# Changing an antibody against a Chloroflexota cytoplasmic protein

The target, a cytoplasmic protein from a Chloroflexota bacterium (possibly one domain of it): MPDALQAASHAYSLVLENDRVRVLEYRGSPGTKAEMHSHPDLVAVALRGGKVRFTLANGQTDDAELADGEAGFFAATEHMTENAGSSDIHIVLIELK

The starting antibody Fv, numbered sequentially along each chain: VH: QVQLVQSGAEVKKPGSSVKVSCKASGYSFTGGAFHWVRQAPGQGLEWMGWISGGSGLTQYNEKFKGRVTITADKSTSTAYMELSSLRSEDTAVYYCARVILFRVYWGQGTTVTVSS VL: DIQMTQSPSSLSASVGDRVTITCKASQNIFSWLAWYQQKPGKAPKSLISSASSLLSGVPSRFSGSGSGTDFTLTISSLQPEDFATYFCQQFRIAPFTFGQGTKVEIK

In silico complex, binder last:
């Protein structure tokens, strides 16, 4: 399974990386899709939230409404994302090593 | 489909330990986290802790810290919860629950009865 | 710890009734809330994720709403198979606490 930078470099970019973390940022306009990719355990912080549709590797989907400033821990997963809202989304992802 | 199959019911004496297994299938074992939740007779649900399937990172409810150990075995796709120093108030149904992103999948439950 | 308070603790209703169950968090949990249905002797079943996202296979008469601290599960037209206990759970800060449950009984 490709990681986020490999699968969706149009939406994900590298912010920093060391022996402890890799920090990515995600930017997506309405309709932006990030193809199926993997993440390790991470903290995500929504700088600009919105409506995101998540599709898991088994095809199941969940919609989430993310608020500005919202943060959460996510155990490792594989998913595809789509900006299903009407505004741009900007998220910082702190991947744990 | 994501499935979680737990080990069978157990009857234990006070002071002993119990180890409940949760065999996962239908999704990569390293995806998401395995939570343990218990439900005493006639009572609500109580979160005990979790383990990341990928990293093995654990977090415990402080109420159970020191008595609960949560582990995972990737080679058998099985998560485990061990509760030590059992008391009668530990009589409950113990569930594993797998959380993948926002979605929660439940095991069938394992009844643990603690009696002298 | 974040306290999750459900209201009511129980209710009696008839088939076809609109049922509303509330869950209040003691502090902001954004939309990090799930709803479950549990029948006697069975494991909980997931209904709603992220406060409002209806899981596939769950009947459309179920809906969730709310954000922050106040959340609602609604059953628009109660069916015989909906008599059960309903729980909310927050996923923002461990311990990931549950509401005490709401038992929906036949009137």
């Amino acid at each position: 399974m490709p990681d986020a930078l490999q699968a969706a470099s149009h939406a994900y970019s590298l912010v920093l990386e060391n022996d402890r973390v890799r920090v990515l940022e995600y930017r997506g306009s309405p309709g932006t899709k990030a193809e199926m990719h993997s993440h390790p355990d991470l903290v995500a912080v929504a700088l600009r939230g919105g409506k995101v549709r998540f599709t898991l590797a088994n095809g199941q989907t969940d919609d989430a409404e993310l608020a500005d400033g919202e943060a959460g821990f996510f155990a490792a997963t594989e998913h595809m994302t789509e900006n299903a809202g009407s505004s741009d989304i900007h998220i910082v992802l702190i991947e744990l090593k | 489909q994501v499935q979680l199959v737990q080990s069978g019911a157990e009857v234990k004496k006070p002071g002993s330990s119990v180890k409940v297994s949760c065999k996962a299938s239908g999704y990569s074992f390293t995806g998401g986290a395995f939570h343990w939740v218990r439900q005493a007779p006639g009572q609500g649900l109580e979160w005990m802790g979790w383990i990341s399937g990928g990293s093995g990172l654990t977090q415990y409810n402080e109420k159970f810290k020191g008595r609960v150990t949560i582990t995972a075995d990737k080679s058998t796709s099985t998560a485990y919860m061990e509760l030590s120093s059992l008391r009668s108030e530990d009589t409950a149904v113990y569930y594993c629950a797998r959380v993948i992103l926002f979605r929660v999948y439940w095991g069938q439950g394992t009844t643990v009865t603690v009696s002298s | 710890d974040i306290q999750m308070t459900q209201s009511p603790s129980s209710l009696s209703a008839s088939v076809g009734d609109r049922v509303t169950i509330t869950c209040k968090a003691s502090q902001n949990i954004f939309s990090w809330l799930a709803w479950y249905q549990q029948k006697p002797g069975k494991a909980p079943k997931s209904l709603i994720s992220s406060a409002s996202s209806l899981l596939s296979g769950v009947p459309s008469r179920f809906s969730g709403s709310g954000s922050g601290t106040d959340f609602t599960l609604t059953i628009s037209s109660l069916q015989p198979e909906d008599f059960a206990t309903y729980f909310c759970q927050q996923f923002r800060i461990a311990p990931f606490t549950f509401g005490q449950g709401t038992k929906v009984e036949i009137k």

All structures and effects on binding here are a prediction model's presumably reasonable guesses, not measurements.

## 1. Heavy G31->L

In the starting design, our first incumbent, heavy G31 only grazes target A76. Is binding lost with G31->L?

Prediction: No, it's gained, and this variant becomes the incumbent. Leucine lies against target A76, T77 and E78, probably helping by covering surface that glycine cannot reach.

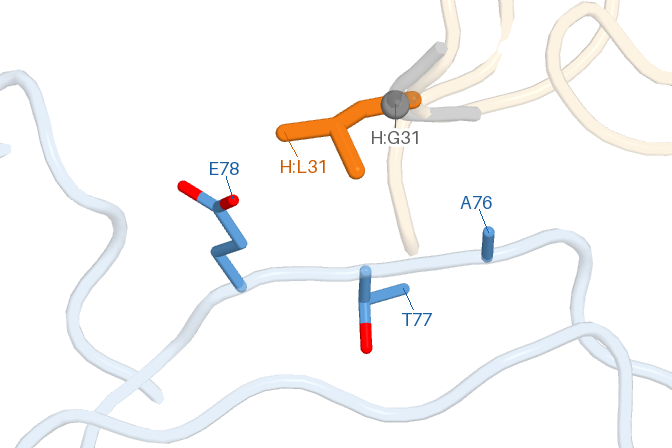
Heavy G31->L, with the old residue gray, the new one orange, and target A76, T77 and E78 blue. Only one of the repeated predictions is pictured each time, with dashes for its possible hydrogen bonds; the discussion ignores those that don't recur across predictions.

## 2. Heavy A33->V

Heavy A33 just brushes target A75. In which direction does A33->V push binding?

Prediction: Downward, so alanine stays. Valine makes the same marginal contact, which leaves the decline unexplained.

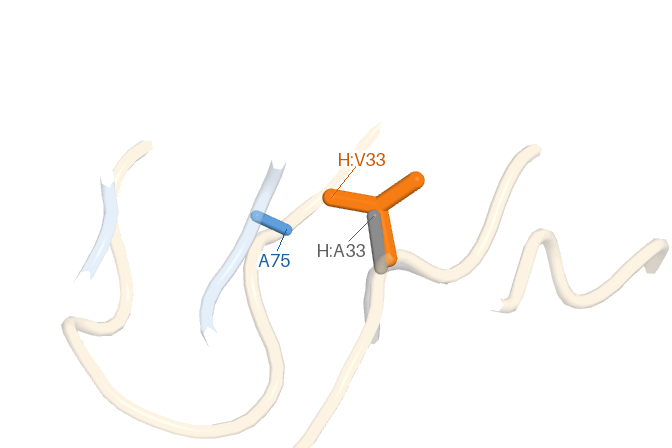
Heavy A33->V beside target A75.

## 3. Light S53->N

Light S53 hydrogen-bonds to the backbone of target D63. Is binding increased, decreased or unchanged by S53->N?

Prediction: Essentially unchanged, and serine is kept. Asparagine hydrogen-bonds to target D62 and rests against D63, apparently an even trade.

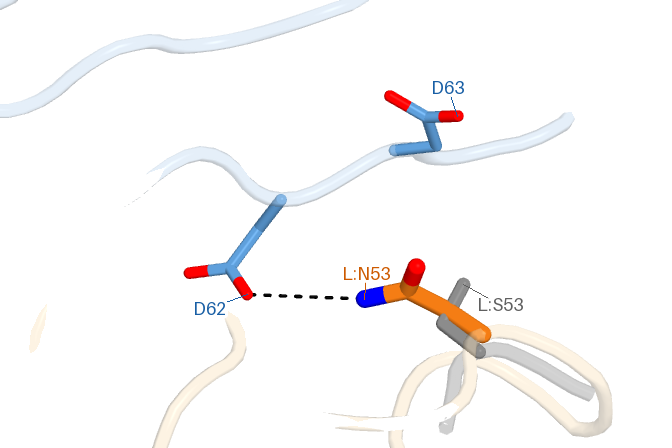
Light S53->N beside target D62 and D63.

## 4. Light W32->E

Light W32 hydrogen-bonds to target E70 and covers E70, G72 and F74. Would W32->E be a gain or a loss for binding?

Prediction: A loss, so the incumbent stands. Glutamate puts a negative charge near target E70. Repulsion and the loss of the ring's packing probably both contribute.

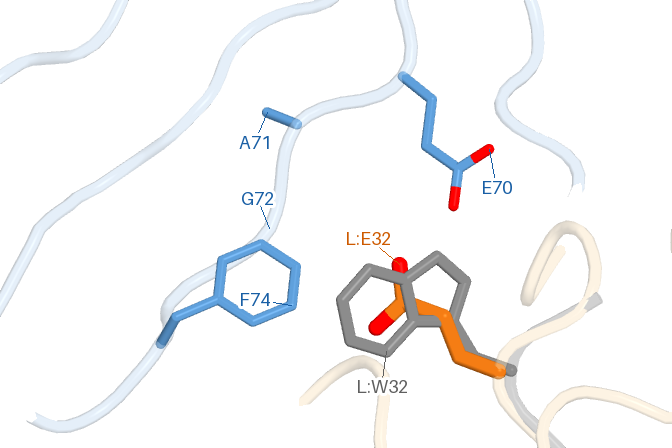
Light W32->E with target E70, A71, G72 and F74.

## 5. Heavy L101->F + heavy R103->G

Heavy L101 touches target F54, L56, T77 and H79, while heavy R103 meets target Q60 and forms a salt bridge with D62. Does the L101->F + R103->G variant bind less well than the incumbent?

Prediction: Yes, far less well, and both changes are dropped. Phenylalanine contacts target F54, L56, F74 and H79, but glycine gives up the salt bridge, and neighbouring heavy F102 loses target F54. Lost charge pairing, disturbed packing or both could be responsible.

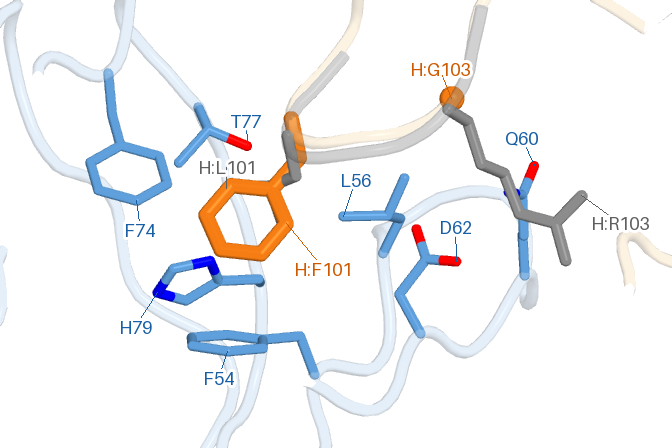
Heavy L101->F + heavy R103->G among target F54, L56, Q60, D62 and F74.

## 6. Heavy S52->R + heavy L57->F

Heavy S52 hydrogen-bonds to target D41, and heavy L57 leans on target F73. Is binding lost with S52->R + L57->F?

Prediction: Yes, it declines sharply, and neither change is kept. Arginine forms a salt bridge with target D41 and reaches F73, while phenylalanine finds no lasting contact. Arginine may be too bulky here, though the pair cannot be separated.

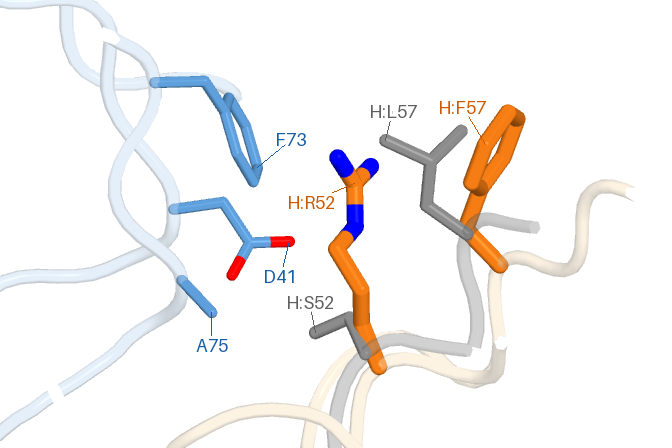
Heavy S52->R + heavy L57->F near target D41, F73 and A75.

## 7. Heavy G54->H + light W32->R

Heavy G54 has no stable partner, while light W32 covers target E70, G72 and F74 and hydrogen-bonds to E70. In which direction does G54->H + W32->R push binding?

Prediction: Strongly upward, and both changes enter the incumbent. Histidine settles against target P40, D41 and A76, and arginine against target E70 and F74, although heavy L101 loses target L56. Newly covered loop surface and a positive charge near an acidic residue may both help, but neither change is tested alone.

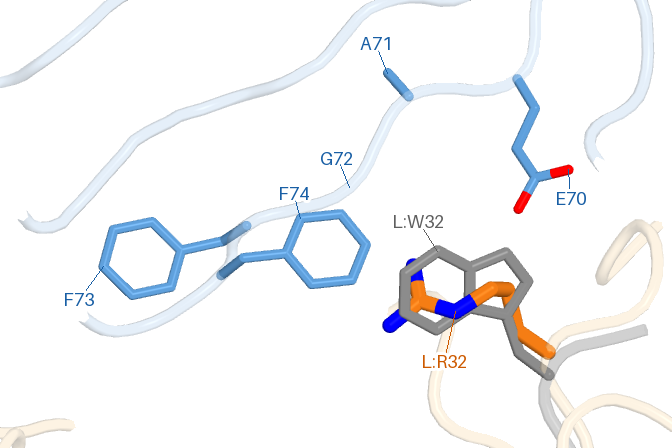
Light W32->R beside target E70 through F74.

## 8. Light R32->K

Light R32 lies along target E70 and F74. Is binding increased, decreased or unchanged by R32->K?

Prediction: Decreased, so arginine stays. Lysine forms a salt bridge with target E70 and hydrogen-bonds to the A71 backbone. The heavy chain gains some contacts, but heavy L57 loses target F73, and light F30 loses target A67 and E70. Packing around this position seems to matter more than charge pairing alone.

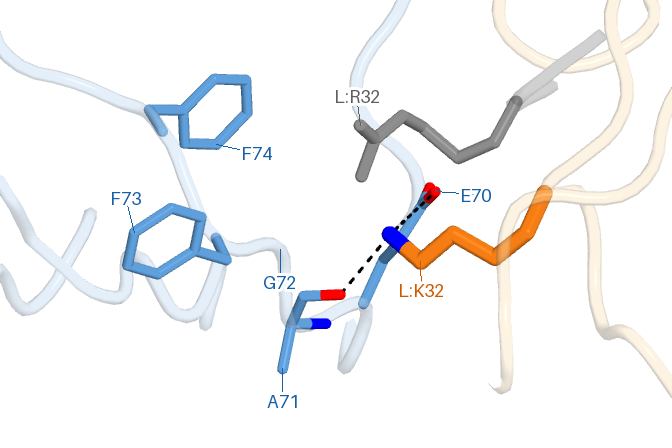
Light R32->K beside target E70 through F74.

## 9. Heavy L31->N

Heavy L31 covers target A76, T77 and E78. Would L31->N be a gain or a loss for binding?

Prediction: Neither one, and leucine remains. Asparagine still touches target T77 and E78 and hydrogen-bonds to the E78 backbone, suggesting that a polar side chain of similar size serves equally well.

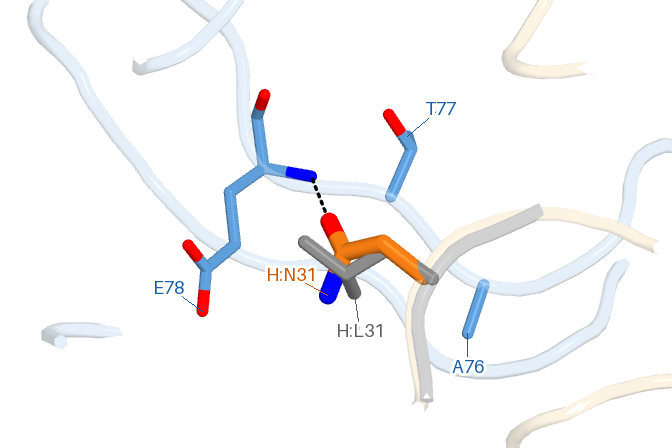
Heavy L31->N with target A76, T77 and E78.

## 10. Heavy F102->M

Heavy F102 nestles among target F54, A64 and F74. Does the F102->M variant bind less well than the incumbent?

Prediction: Yes, less well, so phenylalanine stays. Methionine keeps target A64 and F74 but misses F54. A flexible chain probably fills this aromatic patch less completely than a ring does.

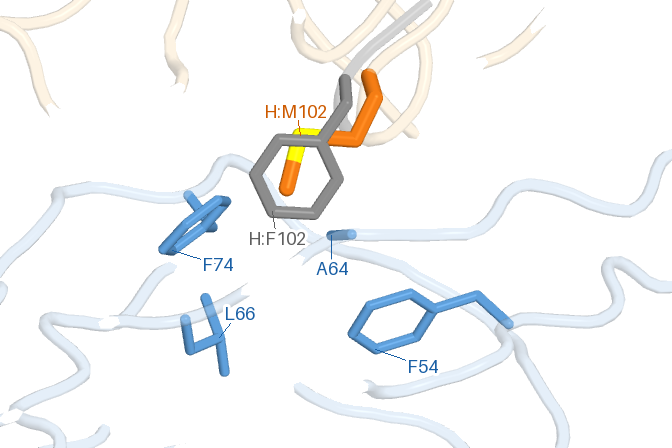
Heavy F102->M among target F54, A64, L66 and F74.

## 11. Heavy S52->W

The hydroxyl of heavy S52 hydrogen-bonds to target D41. Is binding lost with S52->W?

Prediction: Yes, it falls steeply, and serine is retained. Tryptophan reaches target F73 but forfeits the hydrogen bond, while heavy Y27, H54 and L57 lose target N58, P40 and F73, respectively. Together with variant 6, this suggests that large side chains here unsettle their neighbours.

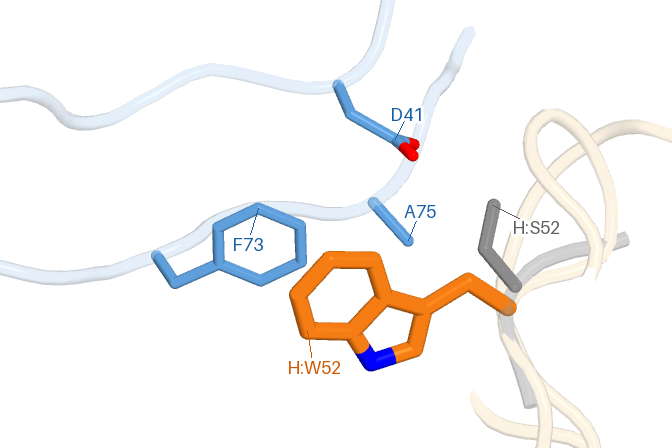
Heavy S52->W near target D41, F73 and A75.

## 12. Heavy L101->K + light F30->N

Heavy L101 now touches target F54 and T77, and light F30 spans target A67, G69 and E70. In which direction does L101->K + F30->N push binding?

Prediction: Downward, and the incumbent holds. Lysine contacts target F54, L56, F74, T77 and H79, while asparagine keeps target A67 and E70 but not G69. Placing a charge in largely hydrophobic surroundings may be costly, as may removing the light-chain ring.

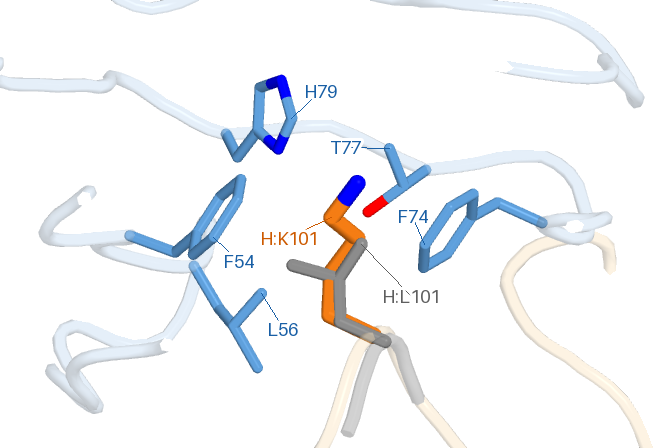
Heavy L101->K among target F54, L56, F74, T77 and H79.

## 13. Heavy Y105->I

Heavy Y105 hydrogen-bonds to target Q60. Is binding increased, decreased or unchanged by Y105->I?

Prediction: About unchanged, and tyrosine stays. Isoleucine makes no persistent contact, while heavy Y27 gains a hydrogen bond to the target E78 backbone. The bond to target Q60 appears either minor or compensated for.

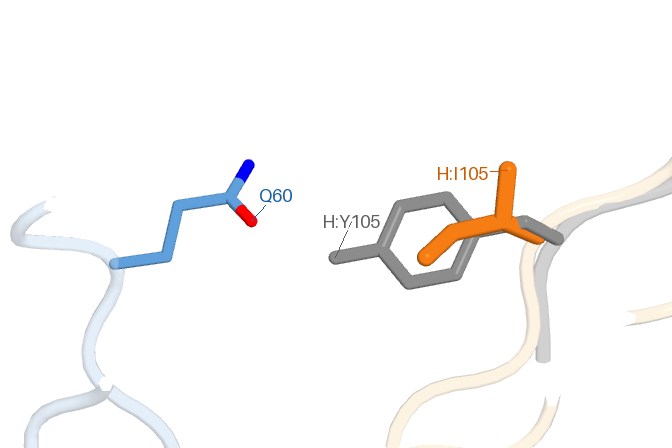
Heavy Y105->I near target Q60.

## 14. Heavy Y27->L + heavy L31->G

Heavy Y27 rests on target L56 and N58, and heavy L31 on target A76, T77 and E78. Would Y27->L + L31->G be a gain or a loss for binding?

Prediction: Neither one, so the incumbent remains. The new leucine meets target A57 and N58, glycine only skims target A76, and heavy Y105 gains packing against target Q60. Undoing variant 1 might be offset by these other shifts, or heavy position 31 may matter less in this incumbent.

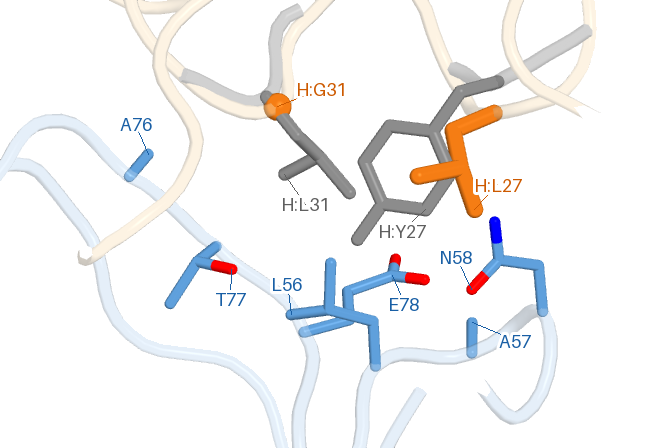
Heavy Y27->L + heavy L31->G with target L56 through N58 and A76 through E78.

## 15. Heavy G32->Y

Heavy G32 shares a backbone-to-backbone hydrogen bond with target A76. Does the G32->Y variant bind less well than the incumbent?

Prediction: Yes, much less well, and glycine stays. Tyrosine preserves that bond and adds others to target T77 and the E78 backbone. However, heavy I100 loses target L56, heavy L101 loses target T77, and light R32 loses target E70. Making room for the ring probably disrupts the surrounding fit.

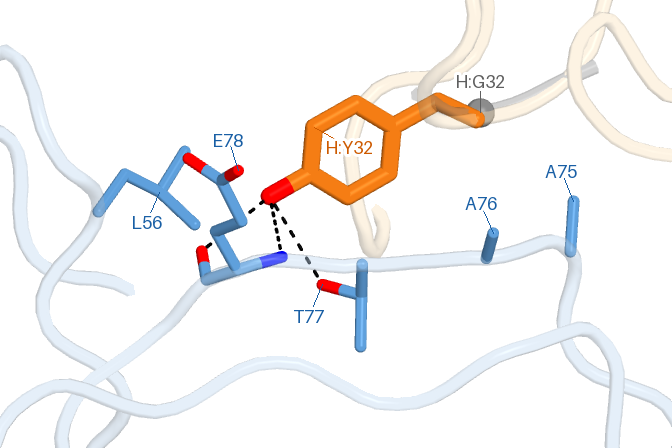
Heavy G32->Y near target L56 and A75 through E78.

## 16. Heavy H54->Y

Heavy H54 sits against target P40, D41 and A76. Is binding lost with H54->Y?

Prediction: No, it's preserved, though histidine is kept. Tyrosine touches the same residues, so either flat ring seems to suit these loops.

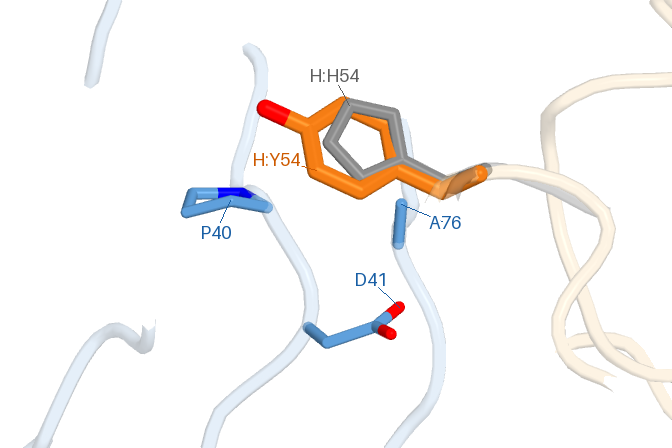
Heavy H54->Y with target P40, D41 and A76.

## 17. Heavy A33->V + heavy L57->Y

Heavy A33 scarcely reaches target A75, and heavy L57 presses on target F73. In which direction does A33->V + L57->Y push binding?

Prediction: Steeply downward, and both changes are discarded. Valine adds no contact, tyrosine leaves target F73, and contacts shift at heavy I100, heavy L101 and light R32. Valine alone is unfavourable in variant 2, and the lost packing on target F73 plausibly adds to the cost.

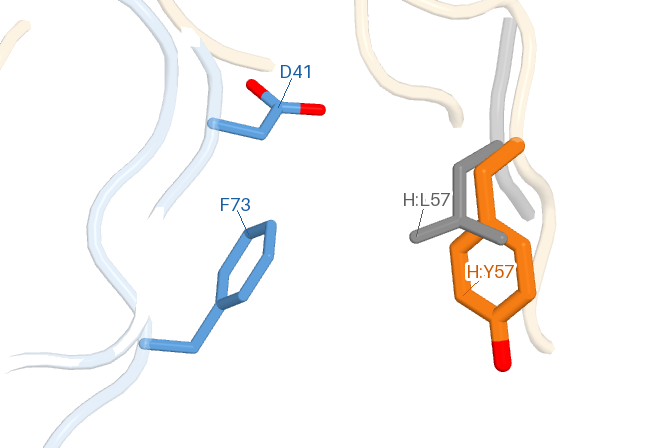
Heavy L57->Y near target D41 and F73.

## What this target wants from a binder

The best design is variant 7, which carries heavy G31->L + heavy G54->H + light W32->R. It has a confidently modelled interface and is predicted to bind far better than the start.

Its sequence: VH: QVQLVQSGAEVKKPGSSVKVSCKASGYSFTLGAFHWVRQAPGQGLEWMGWISGHSGLTQYNEKFKGRVTITADKSTSTAYMELSSLRSEDTAVYYCARVILFRVYWGQGTTVTVSS VL: DIQMTQSPSSLSASVGDRVTITCKASQNIFSRLAWYQQKPGKAPKSLISSASSLLSGVPSRFSGSGSGTDFTLTISSLQPEDFATYFCQQFRIAPFTFGQGTKVEIK

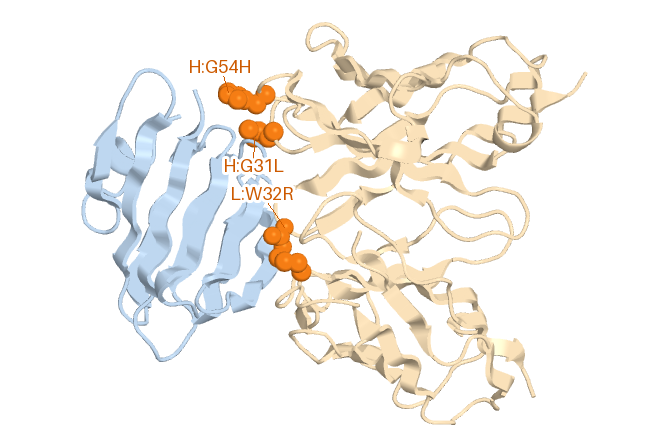
The final complex, with the target pale blue, the binder pale orange and side chains that differ from the start as orange spheres.

The predictions favour hydrophobic packing on the target's strands: heavy L101 and an aromatic heavy F102 around target F54 and F74, and heavy L57 on target F73. At the target's loops, they favour small residues at heavy G32, A33 and S52, with the serine bonding to target D41. The best-ranked designs also put a histidine or tyrosine ring at heavy 54. Near the acidic target E70 and D62, they carry arginine at light 32 and heavy 103. Heavy 31 accepts leucine or asparagine, and heavy 105 can spare its hydrogen bond.

The predictions disfavour glutamate or lysine at light 32 and added bulk at heavy 32, 33 or 52. Paired changes also cast doubt on aromatics at heavy 57 and a charge at heavy 101. Above all, they favour preserving the existing packing over adding a hydrogen bond or salt bridge that disturbs it.